Engineer: A tyrosine on a strand marks this site, on a bacterial L,D-TPase catalytic domain-containing protein. The target sequence is: MNAVLVVLCLFRFGQSPSAAAQVEPPRRIVITQHNFTLRLFKGDSLEKSYPVAVGKNAGDKERVGDCRTPVGAFYISQIQDARAWTHDFNDGKGIIKGAYGPWFLRLYTGADKTRSGKAWTGIGIHGTHAPESIGTAATEGCIRLRNSDLQDLKSRVKVGMPVIIE

The starting design, an 85-residue minibinder, is: GLSKKEKRLIDHAAVVAHYLQVELGIKSPEELIKLLETDPEFKKAVKKQLIAYGYGAKVIKSMSDEEFDKFLEFVIERIKEKLKQ

Predicted starting complex, target first:
Amino acid sequence: MNAVLVVLCLFRFGQSPSAAAQVEPPRRIVITQHNFTLRLFKGDSLEKSYPVAVGKNAGDKERVGDCRTPVGAFYISQIQDARAWTHDFNDGKGIIKGAYGPWFLRLYTGADKTRSGKAWTGIGIHGTHAPESIGTAATEGCIRLRNSDLQDLKSRVKVGMPVIIE
Amino acid sequence: GLSKKEKRLIDHAAVVAHYLQVELGIKSPEELIKLLETDPEFKKAVKKQLIAYGYGAKVIKSMSDEEFDKFLEFVIERIKEKLKQ
Repeated sequence: MNAVLVVLCLFRFGQSPSAAAQVEPPRRIVITQHNFTLRLFKGDSLEKSYPVAVGKNAGDKERVGDCRTPVGAFYISQIQDARAWTHDFNDGKGIIKGAYGPWFLRLYTGADKTRSGKAWTGIGIHGTHAPESIGTAATEGCIRLRNSDLQDLKSRVKVGMPVIIE
Repeated sequence: GLSKKEKRLIDHAAVVAHYLQVELGIKSPEELIKLLETDPEFKKAVKKQLIAYGYGAKVIKSMSDEEFDKFLEFVIERIKEKLKQ
């Protein structure tokens, strides 16, 4: 819980702000597609930087299946254990176990619940069975990390954390 | 029209507002919008939160009260857009 949020809650409920004195600056993620980098910030300070893979096609996502990563401001809506998940990349190799690595950090895109038929869904930050893809434009639209990097990132994030994709 | 930078900042602020709605137990998006429109203490807290996150903080910090109110009008419109989708 960031310092500003905790102080606001305590102020609104008439409690002392002393409990908020130990809250750290809030964290955010910035993904820069052009250089294949995910940066984790704590306030103004860079905390970690990870190489990533992004969507095969440049430009903001327009429709399901366009292999573009959406551009804009999102947040982590869910952190899911993805170890048992599978995926068929439609490349003749069949169903791939471990395609998502250990975790799927699901993004709230606003489109998941109310968009009519052309909306994208299921965008997240996750691991991969194909670490050689990291640093390239290789995905169907999600953001991939090496599995060890994803474990490290997962230890630092929480639901509600902002994610900026540019 | 709004610049690319301005659109990104508005999107970020809408995300922060939605996060605050969830964290503070604000009952509905309609109540969140009312607070953004009318509650000076809530507006001040939102501004502090945006500055603390660091993204676009210089721009936010430089805004007068009138400029920040105008900025929040764009944020509210963005929140309303997401509710319709």

How do they fit together?

Analyst: Every structure and binding outcome here is a computational prediction, and none comes from an assay. The binder's first helix lies across target A73, F74, I164 and that tyrosine, Y75. Its third helix and the following loop meet target P26 to R28, while several binder residues touch the target's N-terminal helix.

Engineer: What happens with R8->Y/Y55->A in the binder?

Analyst: That mutant is predicted to bind worse. R8, in the first helix, only grazes target E166, while the loop residue Y55 rests against target R28 and I164. The mutant has no reliable pose. Alanine may be too small to cover that patch, but the two mutations cannot be separated. The starting design remains the current lead.

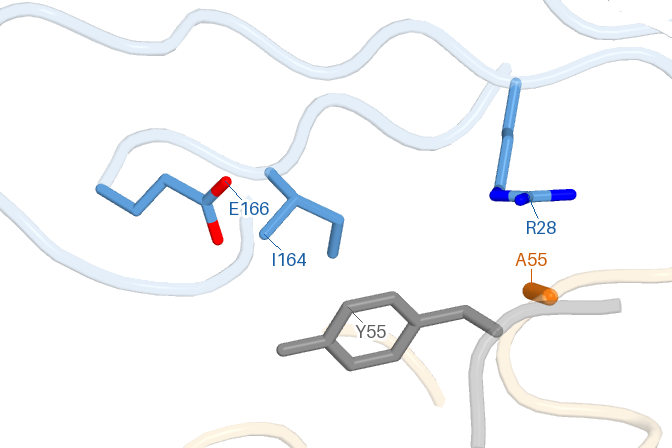
Y55->A is overlaid on the earlier pose, with the old side chain gray, the new one orange, and target R28, I164 and E166 blue. In every panel, a dashed line is a polar contact in that particular model; the discussion ignores those that don't recur across predictions.

Engineer: And L24->N/Y53->W?

Analyst: Computed binding goes down, so neither is kept. L24, in the first helix, touches target L5, L8 and C9. Y53, in the third, fits against target P26, R27 and P162, with a backbone hydrogen bond to R28. The new contacts are uncertain. Asparagine may be too polar for the first patch, or tryptophan too bulky for the second.

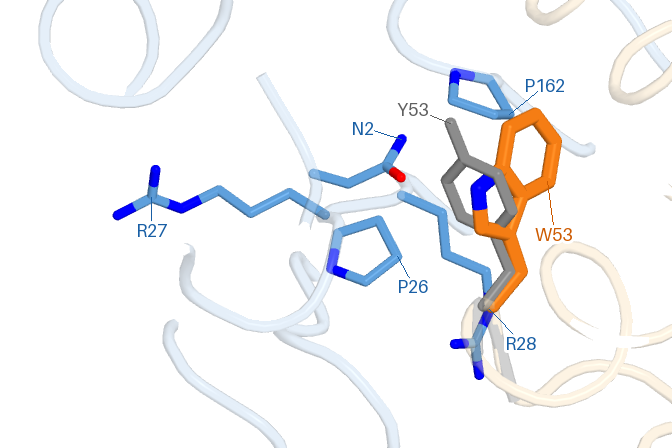
Y53->W is overlaid on the earlier pose beside target N2, P26, R27, R28 and P162.

Engineer: What about H12->F alone?

Analyst: It is predicted to be beneficial and gives us a new current lead. Histidine at this first-helix position touches target I164, whereas phenylalanine reaches both I164 and P162. A larger, nonpolar ring plausibly covers those two hydrophobic side chains better. Binder R8 also picks up a contact with target G72.

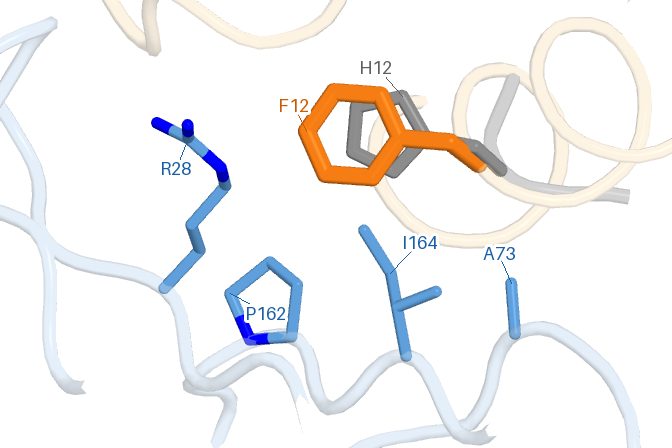
H12->F is shown with target R28, A73, P162 and I164.

Engineer: How does L24->F/G54->W fare?

Analyst: It is strongly disfavored by the calculation, and the current lead stands. L24 sits against target L5, L8 and C9, while G54, in the loop, skims target R28, G43 and D44. The mutant cannot be placed with confidence. Either ring might crowd the interface, and losing glycine might strain the loop, since glycine allows backbone angles that other residues resist.

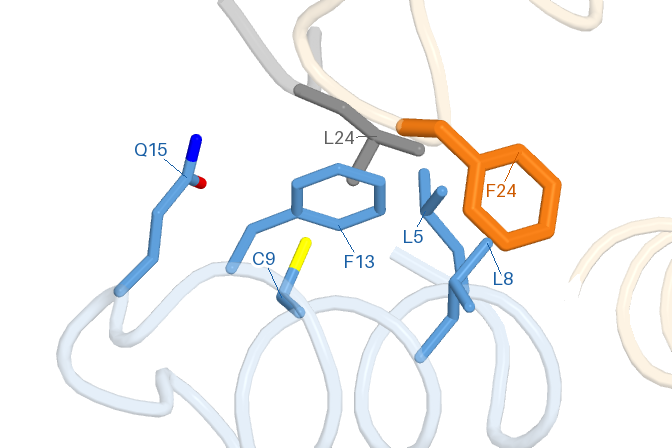
L24->F is overlaid on the earlier pose near target L5, L8, C9, F13 and Q15.

Engineer: What does P40->E/Q49->L do?

Analyst: Computed binding goes up, and both third-helix mutations are carried forward. Position 40 has no lasting target contact before or after. Q49 only brushes target N2, V4, L5 and P26, whereas leucine settles against A3 and V7. The pose shifts, bringing binder Y19 and E23 onto target V4 and binder L20 onto target V7, while binder R8 leaves target G72. Leucine seems suited to that nonpolar helix face, though its share of the gain is not isolated.

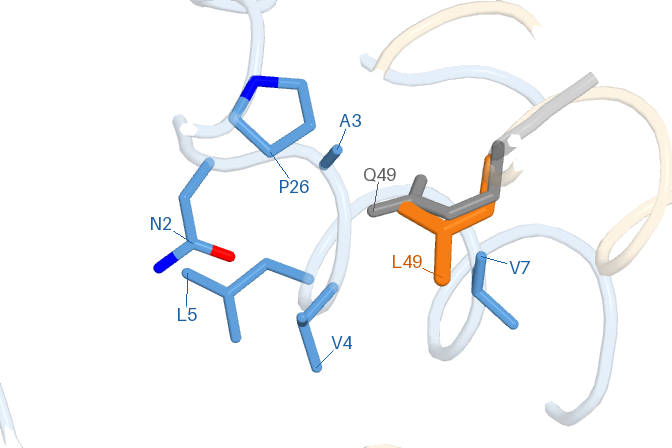
Q49->L is shown with target N2, A3, V4, L5, V7 and P26.

Engineer: And H18->R/Y53->W?

Analyst: This mutant is expected to be a much weaker binder and is dropped. H18, in the first helix, lies against target Y75 and hydrogen-bonds to it, while Y53 occupies its site by target P26, R27 and P162. No dependable pose emerges. Both mutants carrying W53 lose ground, which suggests the larger ring fits poorly, but each also has another mutation.

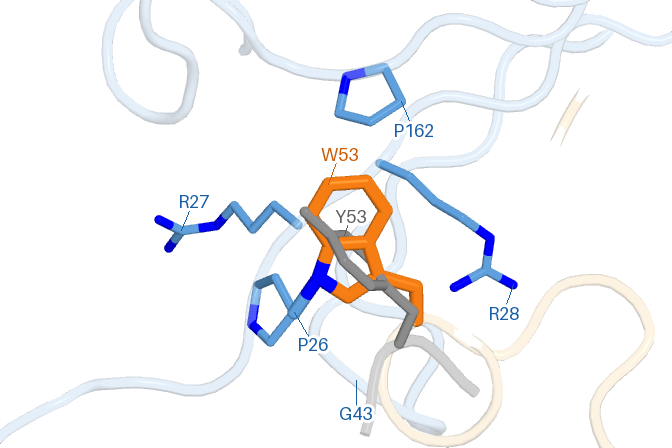
Y53->W is shown with target P26, R27, R28, G43 and P162.

Engineer: What comes of D11->T/Y19->L?

Analyst: Computed binding goes down sharply, so the current lead is unchanged. Both positions are in the first helix. D11 touches target A73 and hydrogen-bonds to its backbone, and Y19 contacts target V4 and G160. Threonine may fail to reproduce aspartate's hydrogen bond, but with two mutations and no trustworthy pose, that is only an inference.

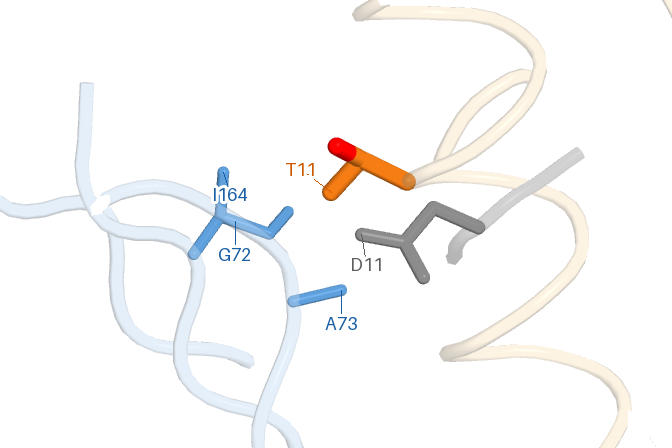
D11->T is overlaid on the earlier pose beside target G72, A73 and I164.

Engineer: What about F74->Y/L83->A, in the binder's fifth helix?

Analyst: The pair is favored by the calculation and joins the current lead. Neither position holds a steady contact with the target before or after, and binder Y19 loses its contact with target V4. The contacts do not explain this gain.

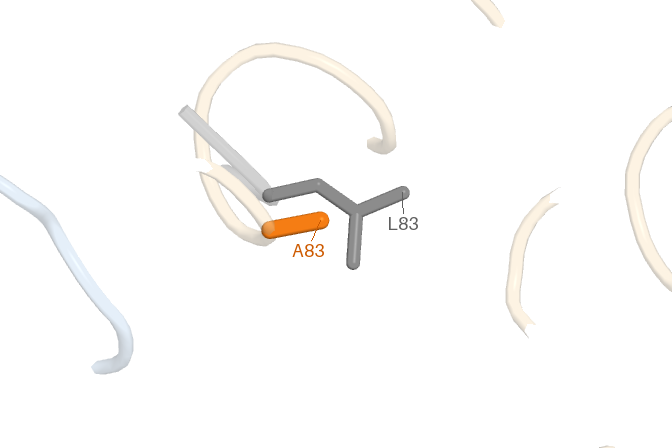
L83->A is shown with no target residue close enough to draw.

Engineer: And Y53->R by itself?

Analyst: It is predicted to be strongly deleterious, so tyrosine stays. Y53 nestles among target P26, R27 and P162 and makes the backbone hydrogen bond to R28, while the arginine mutant has no reliable placement. Here the loss belongs to one position. Prolines pack well against aromatic rings, and a flexible, positive side chain is probably a poor substitute beside two target arginines.

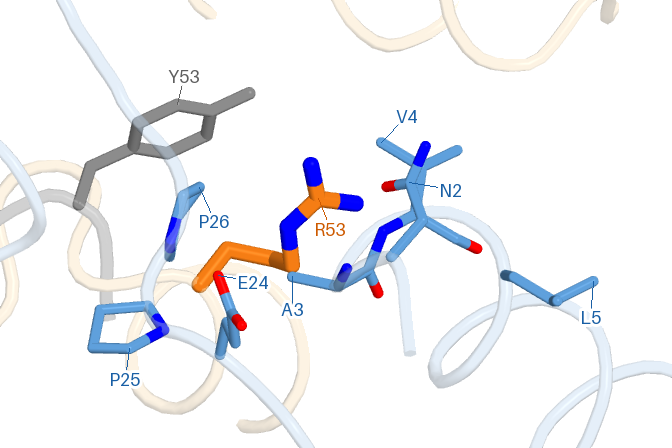
Y53->R is overlaid on the earlier pose with target N2, A3, V4, L5, E24, P25 and P26.

Engineer: How does R8->K/L35->F compare?

Analyst: It is predicted to be roughly neutral and is not adopted. In the current lead, R8 lies against target E166 and forms a salt bridge with it, whereas lysine hardly reaches it. L35, in the second helix, touches target F11, but phenylalanine finds no consistent partner. Both contacts fade at little apparent cost, so neither seems essential.

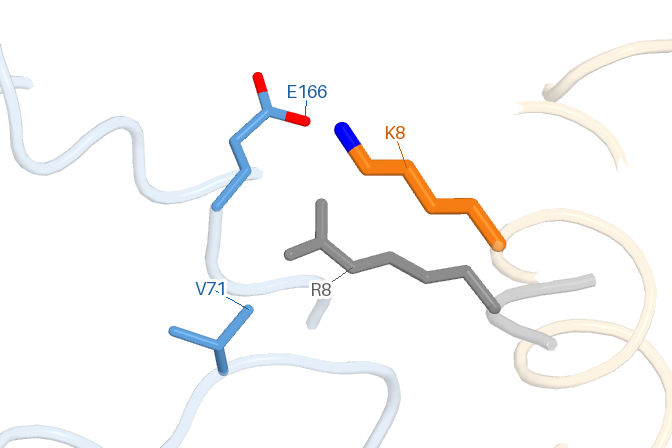
R8->K is shown with target V71 and E166.

Engineer: What happens with Y19->V/V22->M?

Analyst: This mutant is predicted to bind better and becomes the current lead. Y19 at this stage contacts target Y75, V159 and G160 and hydrogen-bonds to the V159 backbone; valine keeps only Y75 and G160. One turn along the first helix, methionine rests on target Y75, which V22 merely grazes. The pose shifts, and binder H18 loses its hydrogen bond to Y75. Better nonpolar packing around that ring may outweigh the lost bonds, though neither mutation can take the credit alone.

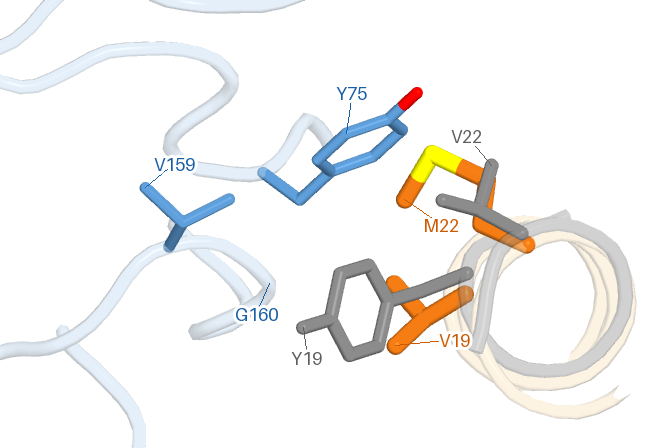
Y19->V/V22->M is shown with target Y75, V159 and G160.

Engineer: And H18->M/K80->R?

Analyst: The result is expected to be a stronger binder, and both mutations are kept. H18 contacts target Y75 and Y108, yet methionine only brushes Y108. Position 80, in the fifth helix, has no stable target contact either way. The new interactions appear at binder K82, which gains a backbone hydrogen bond to target Y108 and a backbone-to-backbone one with A111. The benefit may therefore be indirect.

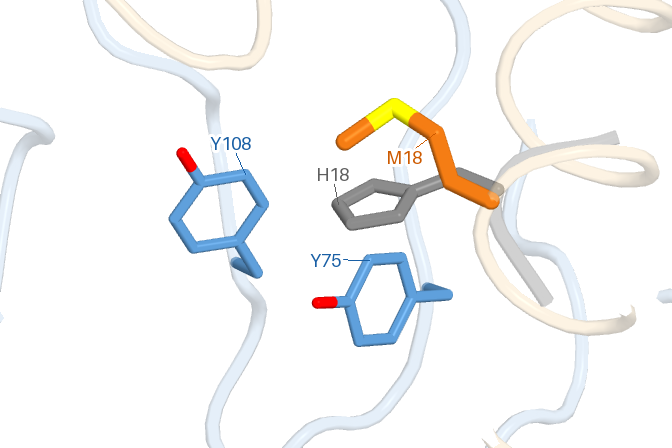
H18->M is shown with target Y75 and Y108.

Engineer: What does V15->I/L49->Q do?

Analyst: Computed binding stays about level, and the current lead is retained. In the first helix, isoleucine touches the same target residues as valine: A73, F74, Y75 and P162. Glutamine gives up leucine's contacts with target A3 and V7 and only skims V4 and P26, while binder M18 settles onto target Y108. Either the effects offset each other, or L49 matters less than its contacts suggest.

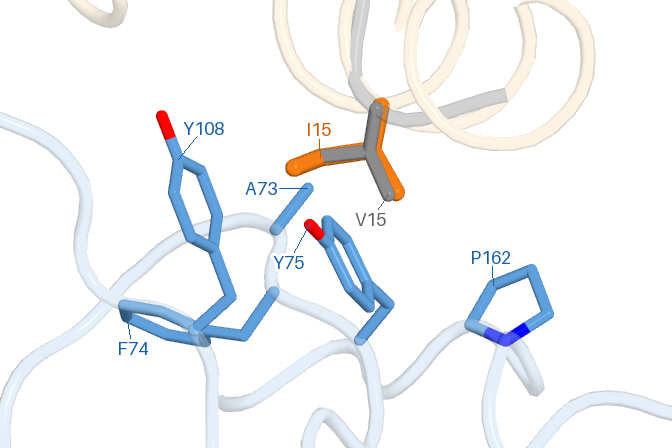
V15->I is shown with target A73, F74, Y75, Y108 and P162.

Engineer: How about A83->I?

Analyst: The calculation shows no real preference, so alanine stays. Both side chains make only glancing contact with target Y108 and A111, although binder M18 again closes onto Y108. This fifth-helix position appears to lie on the rim, where extra bulk adds little.

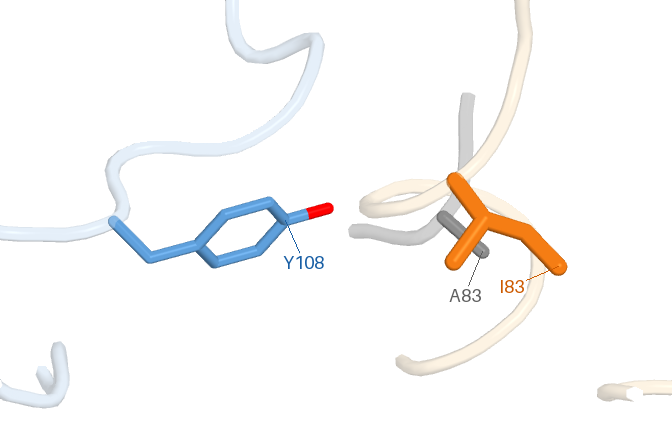
A83->I is shown with target Y108.

Engineer: And Y55->I?

Analyst: That mutation is predicted to be about neutral and is not carried forward. Tyrosine in this loop touches target R28 and I164. Isoleucine keeps only R28, and binder Y53 gains packing against R28 too. An aromatic ring seems unnecessary at 55, perhaps provided the side chain is large enough to reach that arginine.

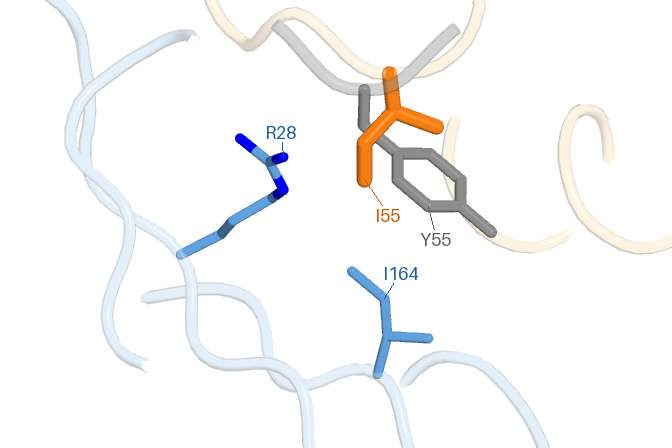
Y55->I is shown with target R28 and I164.

Engineer: Which design comes out best overall?

Analyst: The current lead, which is predicted to bind far better than the start and has a confidently modelled interface. It carries H12->F/H18->M/Y19->V/V22->M/P40->E/Q49->L/F74->Y/K80->R/L83->A, and its sequence is: GLSKKEKRLIDFAAVVAMVLQMELGIKSPEELIKLLETDEEFKKAVKKLLIAYGYGAKVIKSMSDEEFDKFLEYVIERIREKAKQ

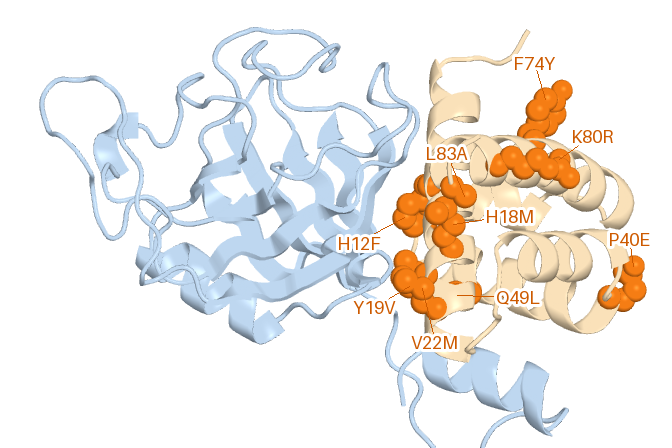
The whole final complex is shown with the target pale blue, the binder pale orange, and side chains that differ from the start as orange spheres.

Engineer: So what does this target want from a binder?

Analyst: The predictions favor a largely nonpolar first-helix face over the target's strands. The clearest gain is phenylalanine at binder position 12, which ends up against target R28, P162 and I164. Binder V15, V19 and M22 gather around target Y75, while binder D11 hydrogen-bonds to the backbone of target A73. The other clear preference is for tyrosine over arginine at binder position 53, against target P26, R27 and P162. At 55, either tyrosine or isoleucine serves.

The target's N-terminal helix meets mostly hydrophobic binder residues, including L20, L24, F42, A45 and L49. The fifth helix adds polar contacts, with binder R78 forming a salt bridge to target D112 and binder K82 making hydrogen bonds nearby, though no mutant tests those two directly.

Above all, the predictions favor avoiding arginine at 53. With less certainty, because these mutations come in pairs, they also disfavor tryptophan at 53 or 54, asparagine or phenylalanine at 24, alanine at 55, tyrosine at 8, arginine at 18, and threonine at 11 together with leucine at 19.